Mutating a nanobody against a Pseudomonadaceae helix-turn-helix protein

The starting design was a 123-residue nanobody (VHH) that sat against its target mainly through CDR3. The target was a putative DNA-binding, helix-turn-helix domain protein from Pseudomonadaceae, possibly just one domain of it. All structures and binding effects described here were computed rather than measured. Residues are numbered sequentially along each chain, not by an antibody scheme.

Target sequence: MKAIRKHERLTQQEICELLEISISTWKKYEAAIIEMGLPPIMKICNHPRLKKYTLWLMTGDTAPDCGQISPL

Starting nanobody: QVQLVESGGGLVQAGGSLRLSCAASGSISSFNRYGWYRQAPGKERELVAAISRSGSTNYADSVKGRFTISRDNAKNTVYLQMNSLKPEDTAVYYCNFYQVILSPDSVRYGEYWGKGTPVTVSS

CDR3 spanned two parts of the target. Binder Ser106, Val107 and Arg108 ran beside the target strand from Ile33 to Gly37, while binder Tyr98, Val100 and Tyr109 met the helix from Trp56 to Thr59. In CDR1, Asn32 and Arg33 touched target Thr59 and Gly60. From the framework, Tyr37 rested on target Leu72 and Glu44 formed a salt bridge with target Arg9.

The first variant was Ser103→Arg, at a CDR3 serine with no steady contact with the target. With this mutation, predicted binding appeared enhanced. The arginine lay against target Glu35 and formed a salt bridge with it, although binder Ser106 lost its packing there. A long, positive side chain probably reached an acid that serine could not. This variant became the current lead.

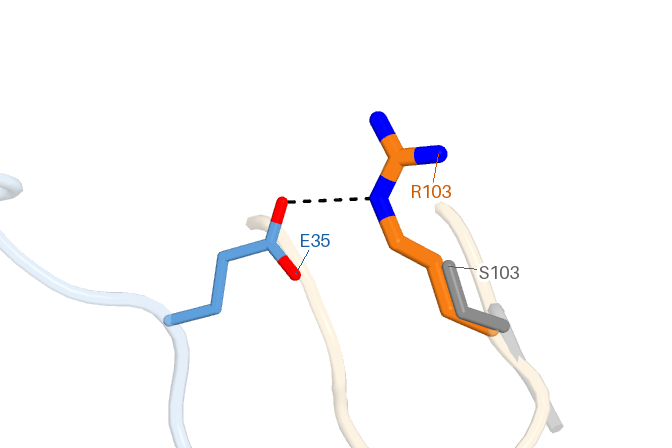
Ser103→Arg beside target Glu35, with the old side chain in gray, the new one in orange and target residues in blue. Each close-up shows one of several predicted models, with close polar atoms joined by dashes; a bond that most other predictions lack is treated as absent in the text.

Leu102→Tyr replaced a CDR3 leucine that only grazed target Met58. This variant was expected to bind more tightly than the current lead. The tyrosine hydrogen-bonded to the backbone of Met58, suggesting that its reach and hydroxyl suited a polar group near the end of the helix. The mutation was carried forward.

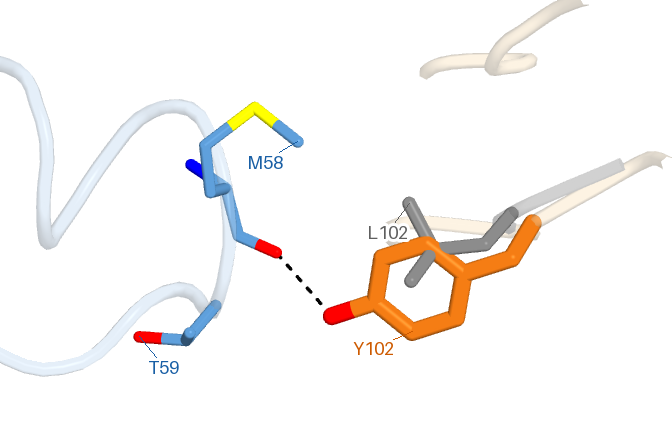
Leu102→Tyr with target Met58 and Thr59.

Tyr109→Phe + Glu111→Leu changed CDR3 at two places. Tyr109 had touched target Met1, Met36 and Leu57 and hydrogen-bonded to the Leu57 backbone, while Glu111 had brushed target Leu72. Predicted binding improved. Phe109 settled among target Met1, Ile34, Met36, Ile41, Leu57 and Met58 and made a backbone hydrogen bond with Ile34. Leu111 lay against Leu72 and paired its backbone with target Ala32, and binder Arg108 and Tyr112 gained contact with target Ile33. Some polar contacts disappeared, including the salt bridge to target Arg9. Removing a hydroxyl and a charge from greasy surroundings may have let the loop lie closer along the strand, but neither mutation could be credited alone. Both entered the lead.

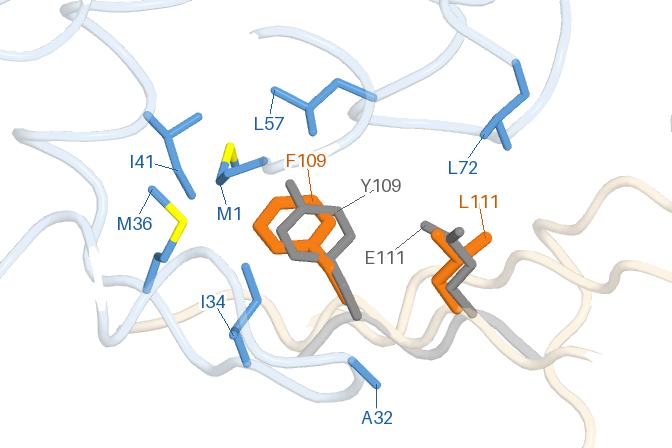
Tyr109→Phe + Glu111→Leu with target Met1, Ala32, Ile34, Met36, Ile41, Leu57 and Leu72.

Phe109→Arg put a charged side chain in place of the ring in that hydrophobic cluster. The predicted verdict was a large loss of binding. Arginine retained contact only with target Met36 and Leu57, and the backbone bonds to Ile34 and Ala32 were gone. The pocket probably offered nothing to offset the cost of burying a charge. Phe109 stayed.

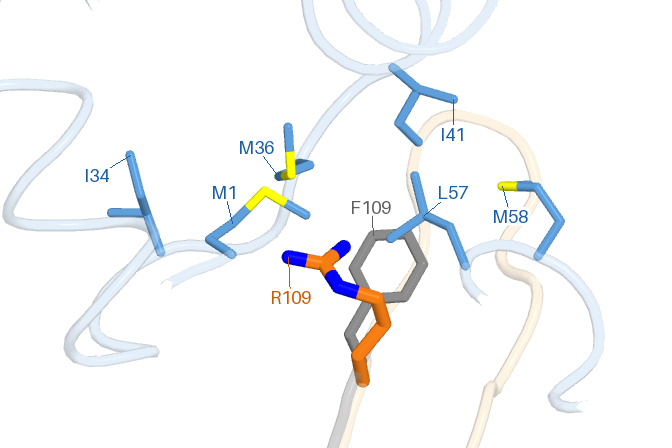
Phe109→Arg with target Met1, Ile34, Met36, Ile41, Leu57 and Met58.

Phe109→Leu exchanged the same ring for a smaller hydrophobic side chain. Grafting it onto the current lead greatly loosened the modelled grip. The variant could not be placed reliably on the target, so no new contacts could be read. Together with the arginine result, this suggested that the pocket needed the size or flat shape of a ring as well as nonpolar character. The lead was unchanged.

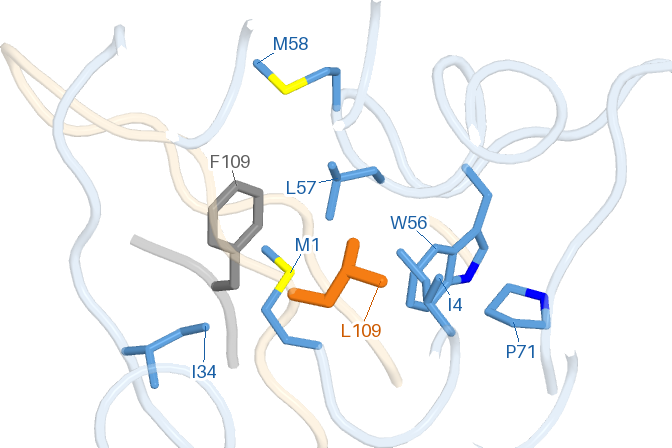
Phe109→Leu laid onto the earlier design's pose, with target Met1, Ile4, Ile34, Trp56, Leu57, Met58 and Pro71.

Arg33→His + Ser106→Glu altered a CDR1 arginine resting on target Gly60 and a CDR3 serine hydrogen-bonded to target Glu35. In their presence, predicted binding appeared sharply diminished, and the nanobody adopted a different pose. His33 now touched target Trp56 and Gly60 and bonded to the Leu57 backbone, while Glu106 had no lasting contact. Repulsion between Glu106 and target Glu35 was plausible, but the histidine's part could not be separated. Neither mutation was kept.

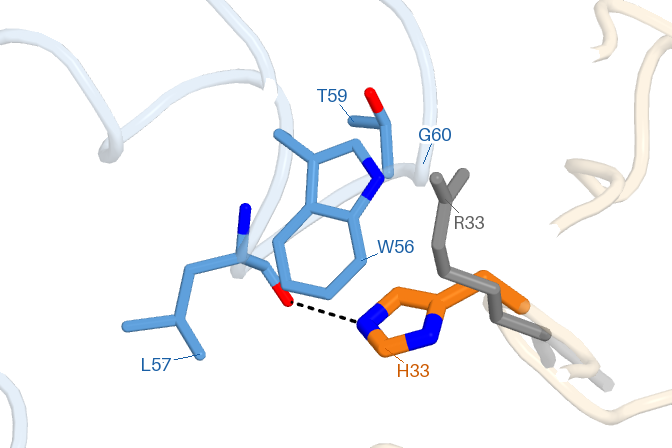
Arg33→His with target Trp56, Leu57, Thr59 and Gly60, the old binder laid onto the new pose.

In Asn32→Leu + Val100→Leu, the CDR1 asparagine had lightly touched target Thr59 and Gly60, and the CDR3 valine had sat against Met58 and Thr59. The variant was expected to bind far less tightly than the current lead. Leu32 met Thr59, but Leu100 only skimmed target Leu57 and Met58. Binder Tyr102 lost its hold on Met58, and Val107 came off target Ile41. The leucines may have fitted poorly around the helix end and displaced their neighbors. The pair was dropped.

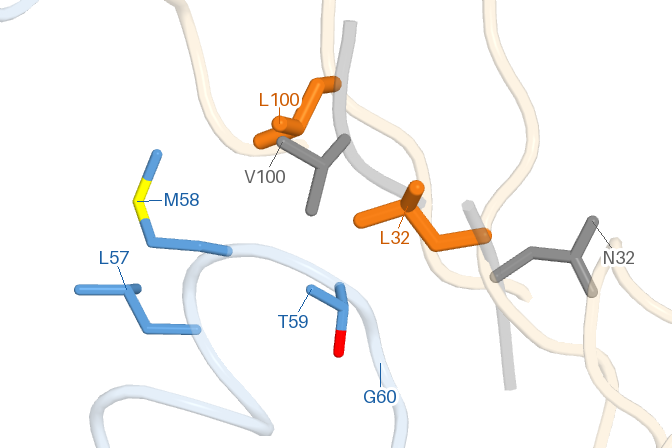
Asn32→Leu + Val100→Leu with target Leu57, Met58, Thr59 and Gly60.

Asn32→Ser + Tyr102→Leu shortened the asparagine near target Thr59 and reverted the tyrosine, which lay against target Met58 and bonded to its backbone. Modelled binding deteriorated greatly. Ser32 made only faint contact with Thr59, and Leu102 held nothing steadily. The loss agreed with the earlier gain from Tyr102, although the serine may also have contributed. The lead kept both residues.

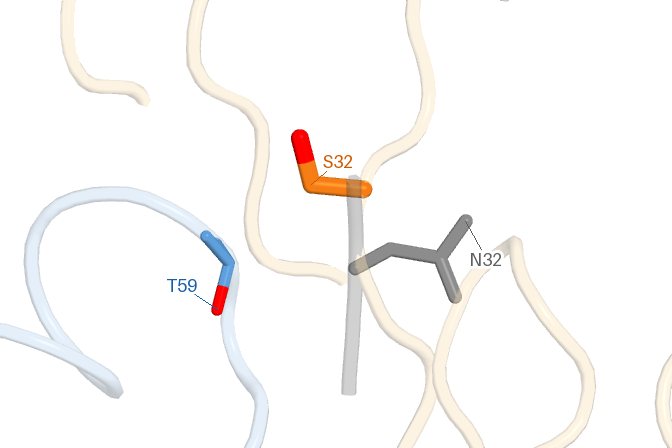
Asn32→Ser with target Thr59.

Asn32→Leu was then tried alone, again replacing the light contact with target Thr59 and Gly60. The computed verdict was much worse binding. Leucine lay against Thr59, but binder Arg33 lost target Gly60, and both Val100 and Tyr102 lost their packing with Met58. A small polar amide apparently fitted this edge without disturbing the residues around it. Asn32 stayed, and because this mutation was damaging by itself, the earlier pair said little about Val100→Leu.

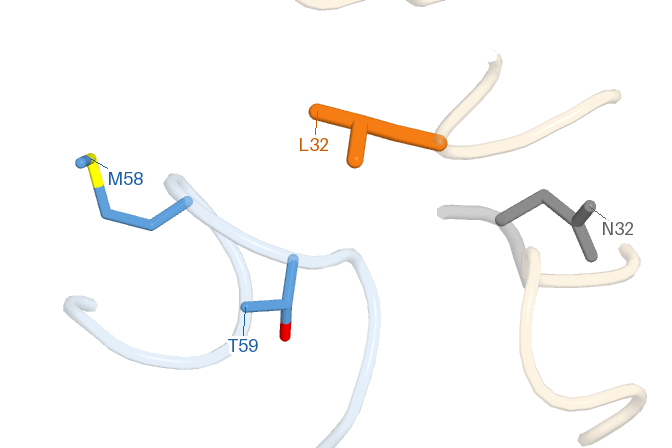
Asn32→Leu with target Met58 and Thr59.

Val107→Leu enlarged a CDR3 residue that touched target Ile41 and shared a backbone hydrogen bond with target Met36. Adding it to the current lead substantially weakened the predicted grip. Leucine kept both interactions and also reached target Met58, but binder Val100 and Tyr102 no longer lay against that methionine, and Arg108 left target Ile33. The longer side chain may have crowded its neighbors, and it also lacked valine's preference for an extended backbone. Val107 was retained.

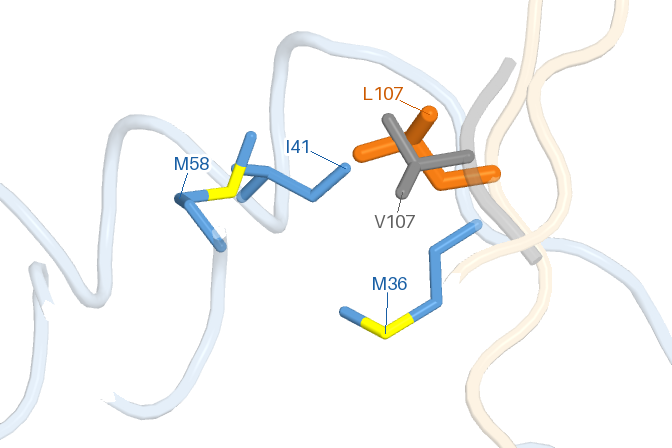
Val107→Leu with target Met36, Ile41 and Met58.

Leu111→His replaced the leucine that touched target Leu72 and paired with the backbone of target Ala32. With histidine present, predicted binding appeared greatly reduced. The new residue met target Trp56 instead, the Ala32 bond vanished, and binder Phe109 lost both its backbone bond and its packing with target Ile34. The more polar ring seemed to draw this stretch of CDR3 away from the strand. The lead kept Leu111.

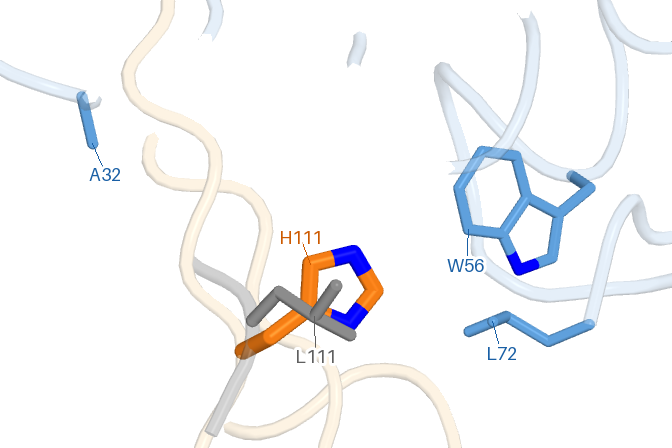
Leu111→His with target Ala32, Trp56 and Leu72.

Ser106→Arg + Tyr112→Arg replaced the serine bonded to target Glu35 and the tyrosine lying on target Ile33. This variant was expected to bind much more weakly than the current lead. Arg106 touched Glu35 without forming a salt bridge or keeping the hydrogen bond, and Arg112 found no stable partner. Uncovering Ile33 or crowding positive charges into a loop that already held Arg103 and Arg108 could each have mattered. Both mutations were discarded.

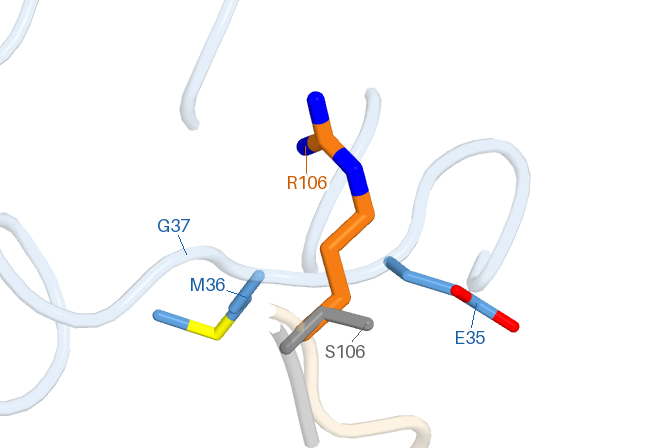
Ser106→Arg with target Glu35, Met36 and Gly37.

Tyr102→Arg swapped the tyrosine that held target Met58 by packing and a hydrogen bond. Predicted binding fell steeply. Arginine scarcely reached Met58, and farther along the loop Phe109 lost target Ile34 and Arg108 lost target Ile33. As neither leucine nor arginine reproduced tyrosine's contacts, the site probably favored a rigid ring with a well-placed hydrogen bond donor. Tyr102 remained.

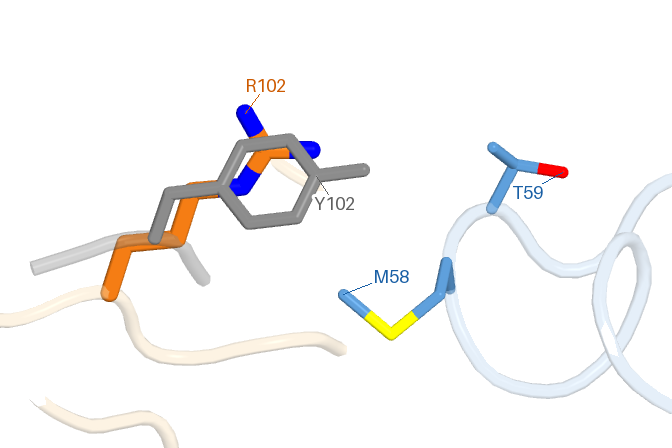
Tyr102→Arg with target Met58 and Thr59.

Gly110→Arg added a side chain where CDR3 passed lightly over target Ala32 and Ile33. The predicted verdict was steady binding. The arginine made no consistent contact and presumably faced solvent. The salt bridge between binder Glu44 and target Arg9 returned without evident benefit. The lead did not change.

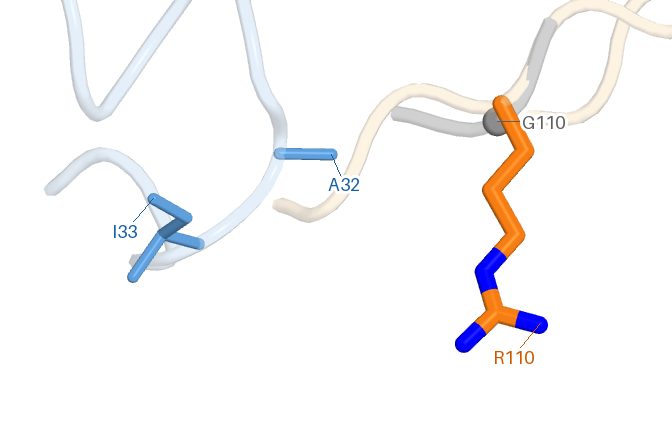
Gly110→Arg with target Ala32 and Ile33.

Ser54→Gly + Ser106→Phe removed a CDR2 serine hydrogen-bonded to target Asp61 and the CDR3 serine bonded to target Glu35. Grafting them onto the current lead left its computed grip about the same. Gly54 lost contact, Phe106 and Arg108 leaned on Glu35, and the Arg103 salt bridge disappeared. New packing may have balanced the lost polar bonds. The pair was not carried forward.

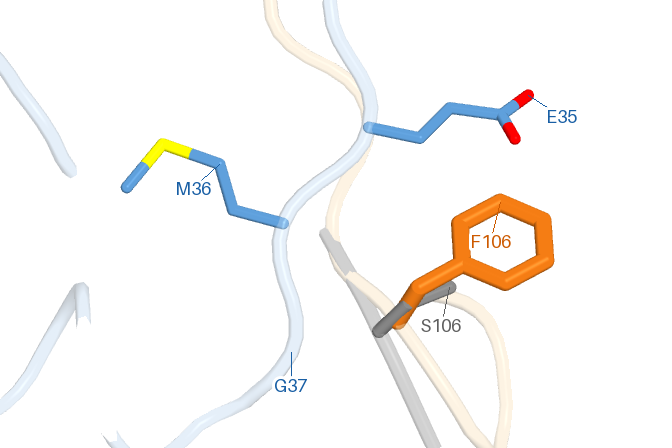
Ser106→Phe with target Glu35, Met36 and Gly37.

Ser52→Phe changed another CDR2 serine, which both touched and hydrogen-bonded to target Asp61. In its presence, predicted binding appeared unaffected. The ring rested against Asp61 without the hydrogen bond, suggesting that there was room here and that the bond was worth little. The lead stayed as it was.

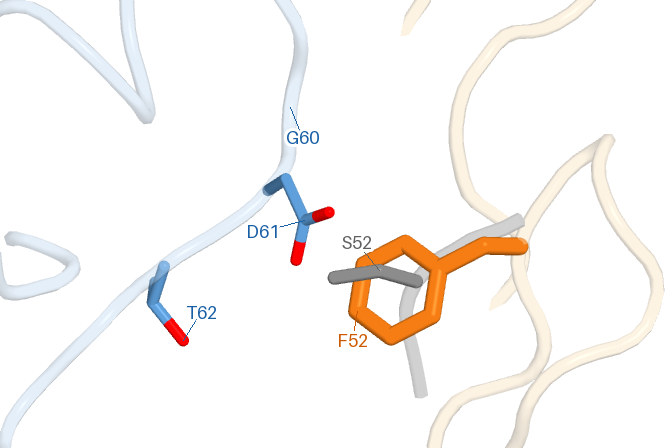
Ser52→Phe with target Gly60, Asp61 and Thr62.

Ser52→Thr added a methyl group to the same serine beside target Asp61. This variant was expected to bind more tightly than the current lead. Threonine made only glancing contact with Asp61, so the contacts did not explain the gain. Its branched side chain might have steadied CDR2. The mutation joined the lead.

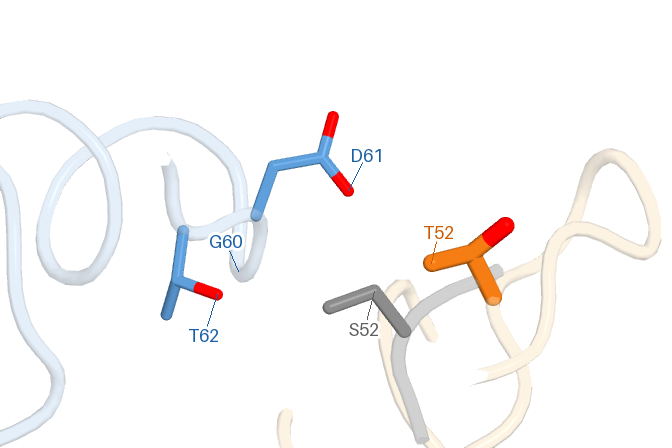
Ser52→Thr with target Gly60, Asp61 and Thr62.

Ser106→Tyr replaced the serine that touched and hydrogen-bonded to target Glu35. Modelled binding remained comparable. Tyrosine lay against Glu35, and the salt bridge to that acid passed from binder Arg103 to Arg108. One arginine apparently could stand in for the other, leaving no net gain. Ser106 was kept.

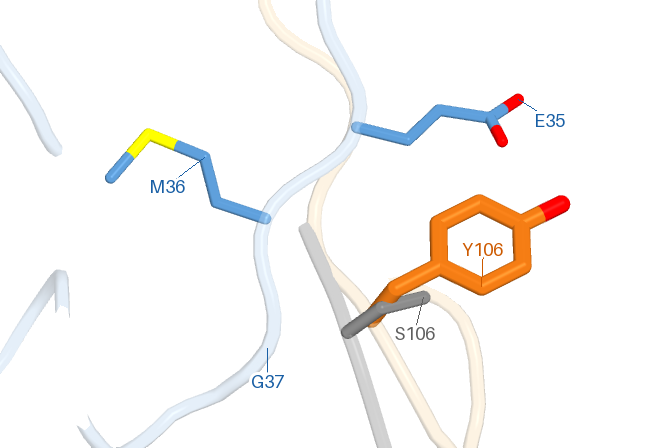
Ser106→Tyr with target Glu35, Met36 and Gly37.

The best design overall carried Ser52→Thr + Leu102→Tyr + Ser103→Arg + Tyr109→Phe + Glu111→Leu. It was predicted to bind far better than the starting nanobody, with a confidently modelled interface.

Final nanobody: QVQLVESGGGLVQAGGSLRLSCAASGSISSFNRYGWYRQAPGKERELVAAITRSGSTNYADSVKGRFTISRDNAKNTVYLQMNSLKPEDTAVYYCNFYQVIYRPDSVRFGLYWGKGTPVTVSS

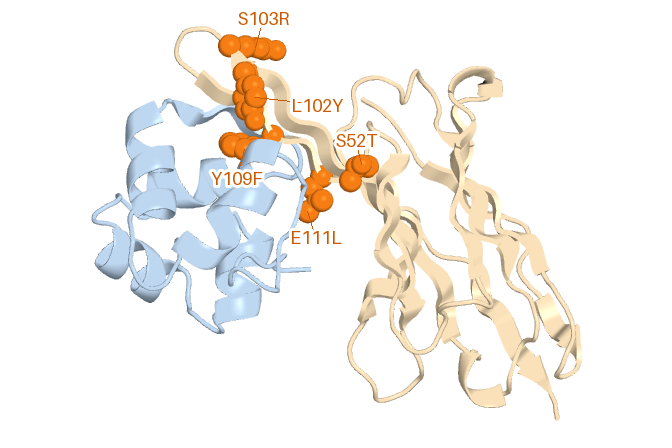
The whole final complex, with the target in pale blue, the binder in pale orange and side chains that differ from the start as orange spheres.

Taken together, the predictions favored a CDR3 that paired with the target strand while filling the hydrophobic pocket beside it. Binder Val107, Phe109 and Leu111 made the backbone bonds to target Met36, Ile34 and Ala32. Position 109 called for phenylalanine among target Met1, Ile34, Met36, Ile41, Leu57 and Met58, position 107 for a compact valine against Ile41, and position 111 for a nonpolar side chain against Leu72. At the helix end, the models favored Tyr102 bonded to the Met58 backbone and Asn32 beside Thr59, with Tyr98 and Val100 in support. Target Glu35 was well served by an arginine at binder position 103. Positions 52, 106 and 110 had more latitude, with threonine preferred at 52 and aromatic rings tolerated at 106.

The predictions argued against arginine at 102 or 109, leucine at 32, 107 or 109, and histidine at 111. Charged residues at 106 and the loss of Tyr112 were also suspect, though they were tested only in pairs. A new contact was of little use in these models when it came at the cost of the strand pairing or the packing around target Met58.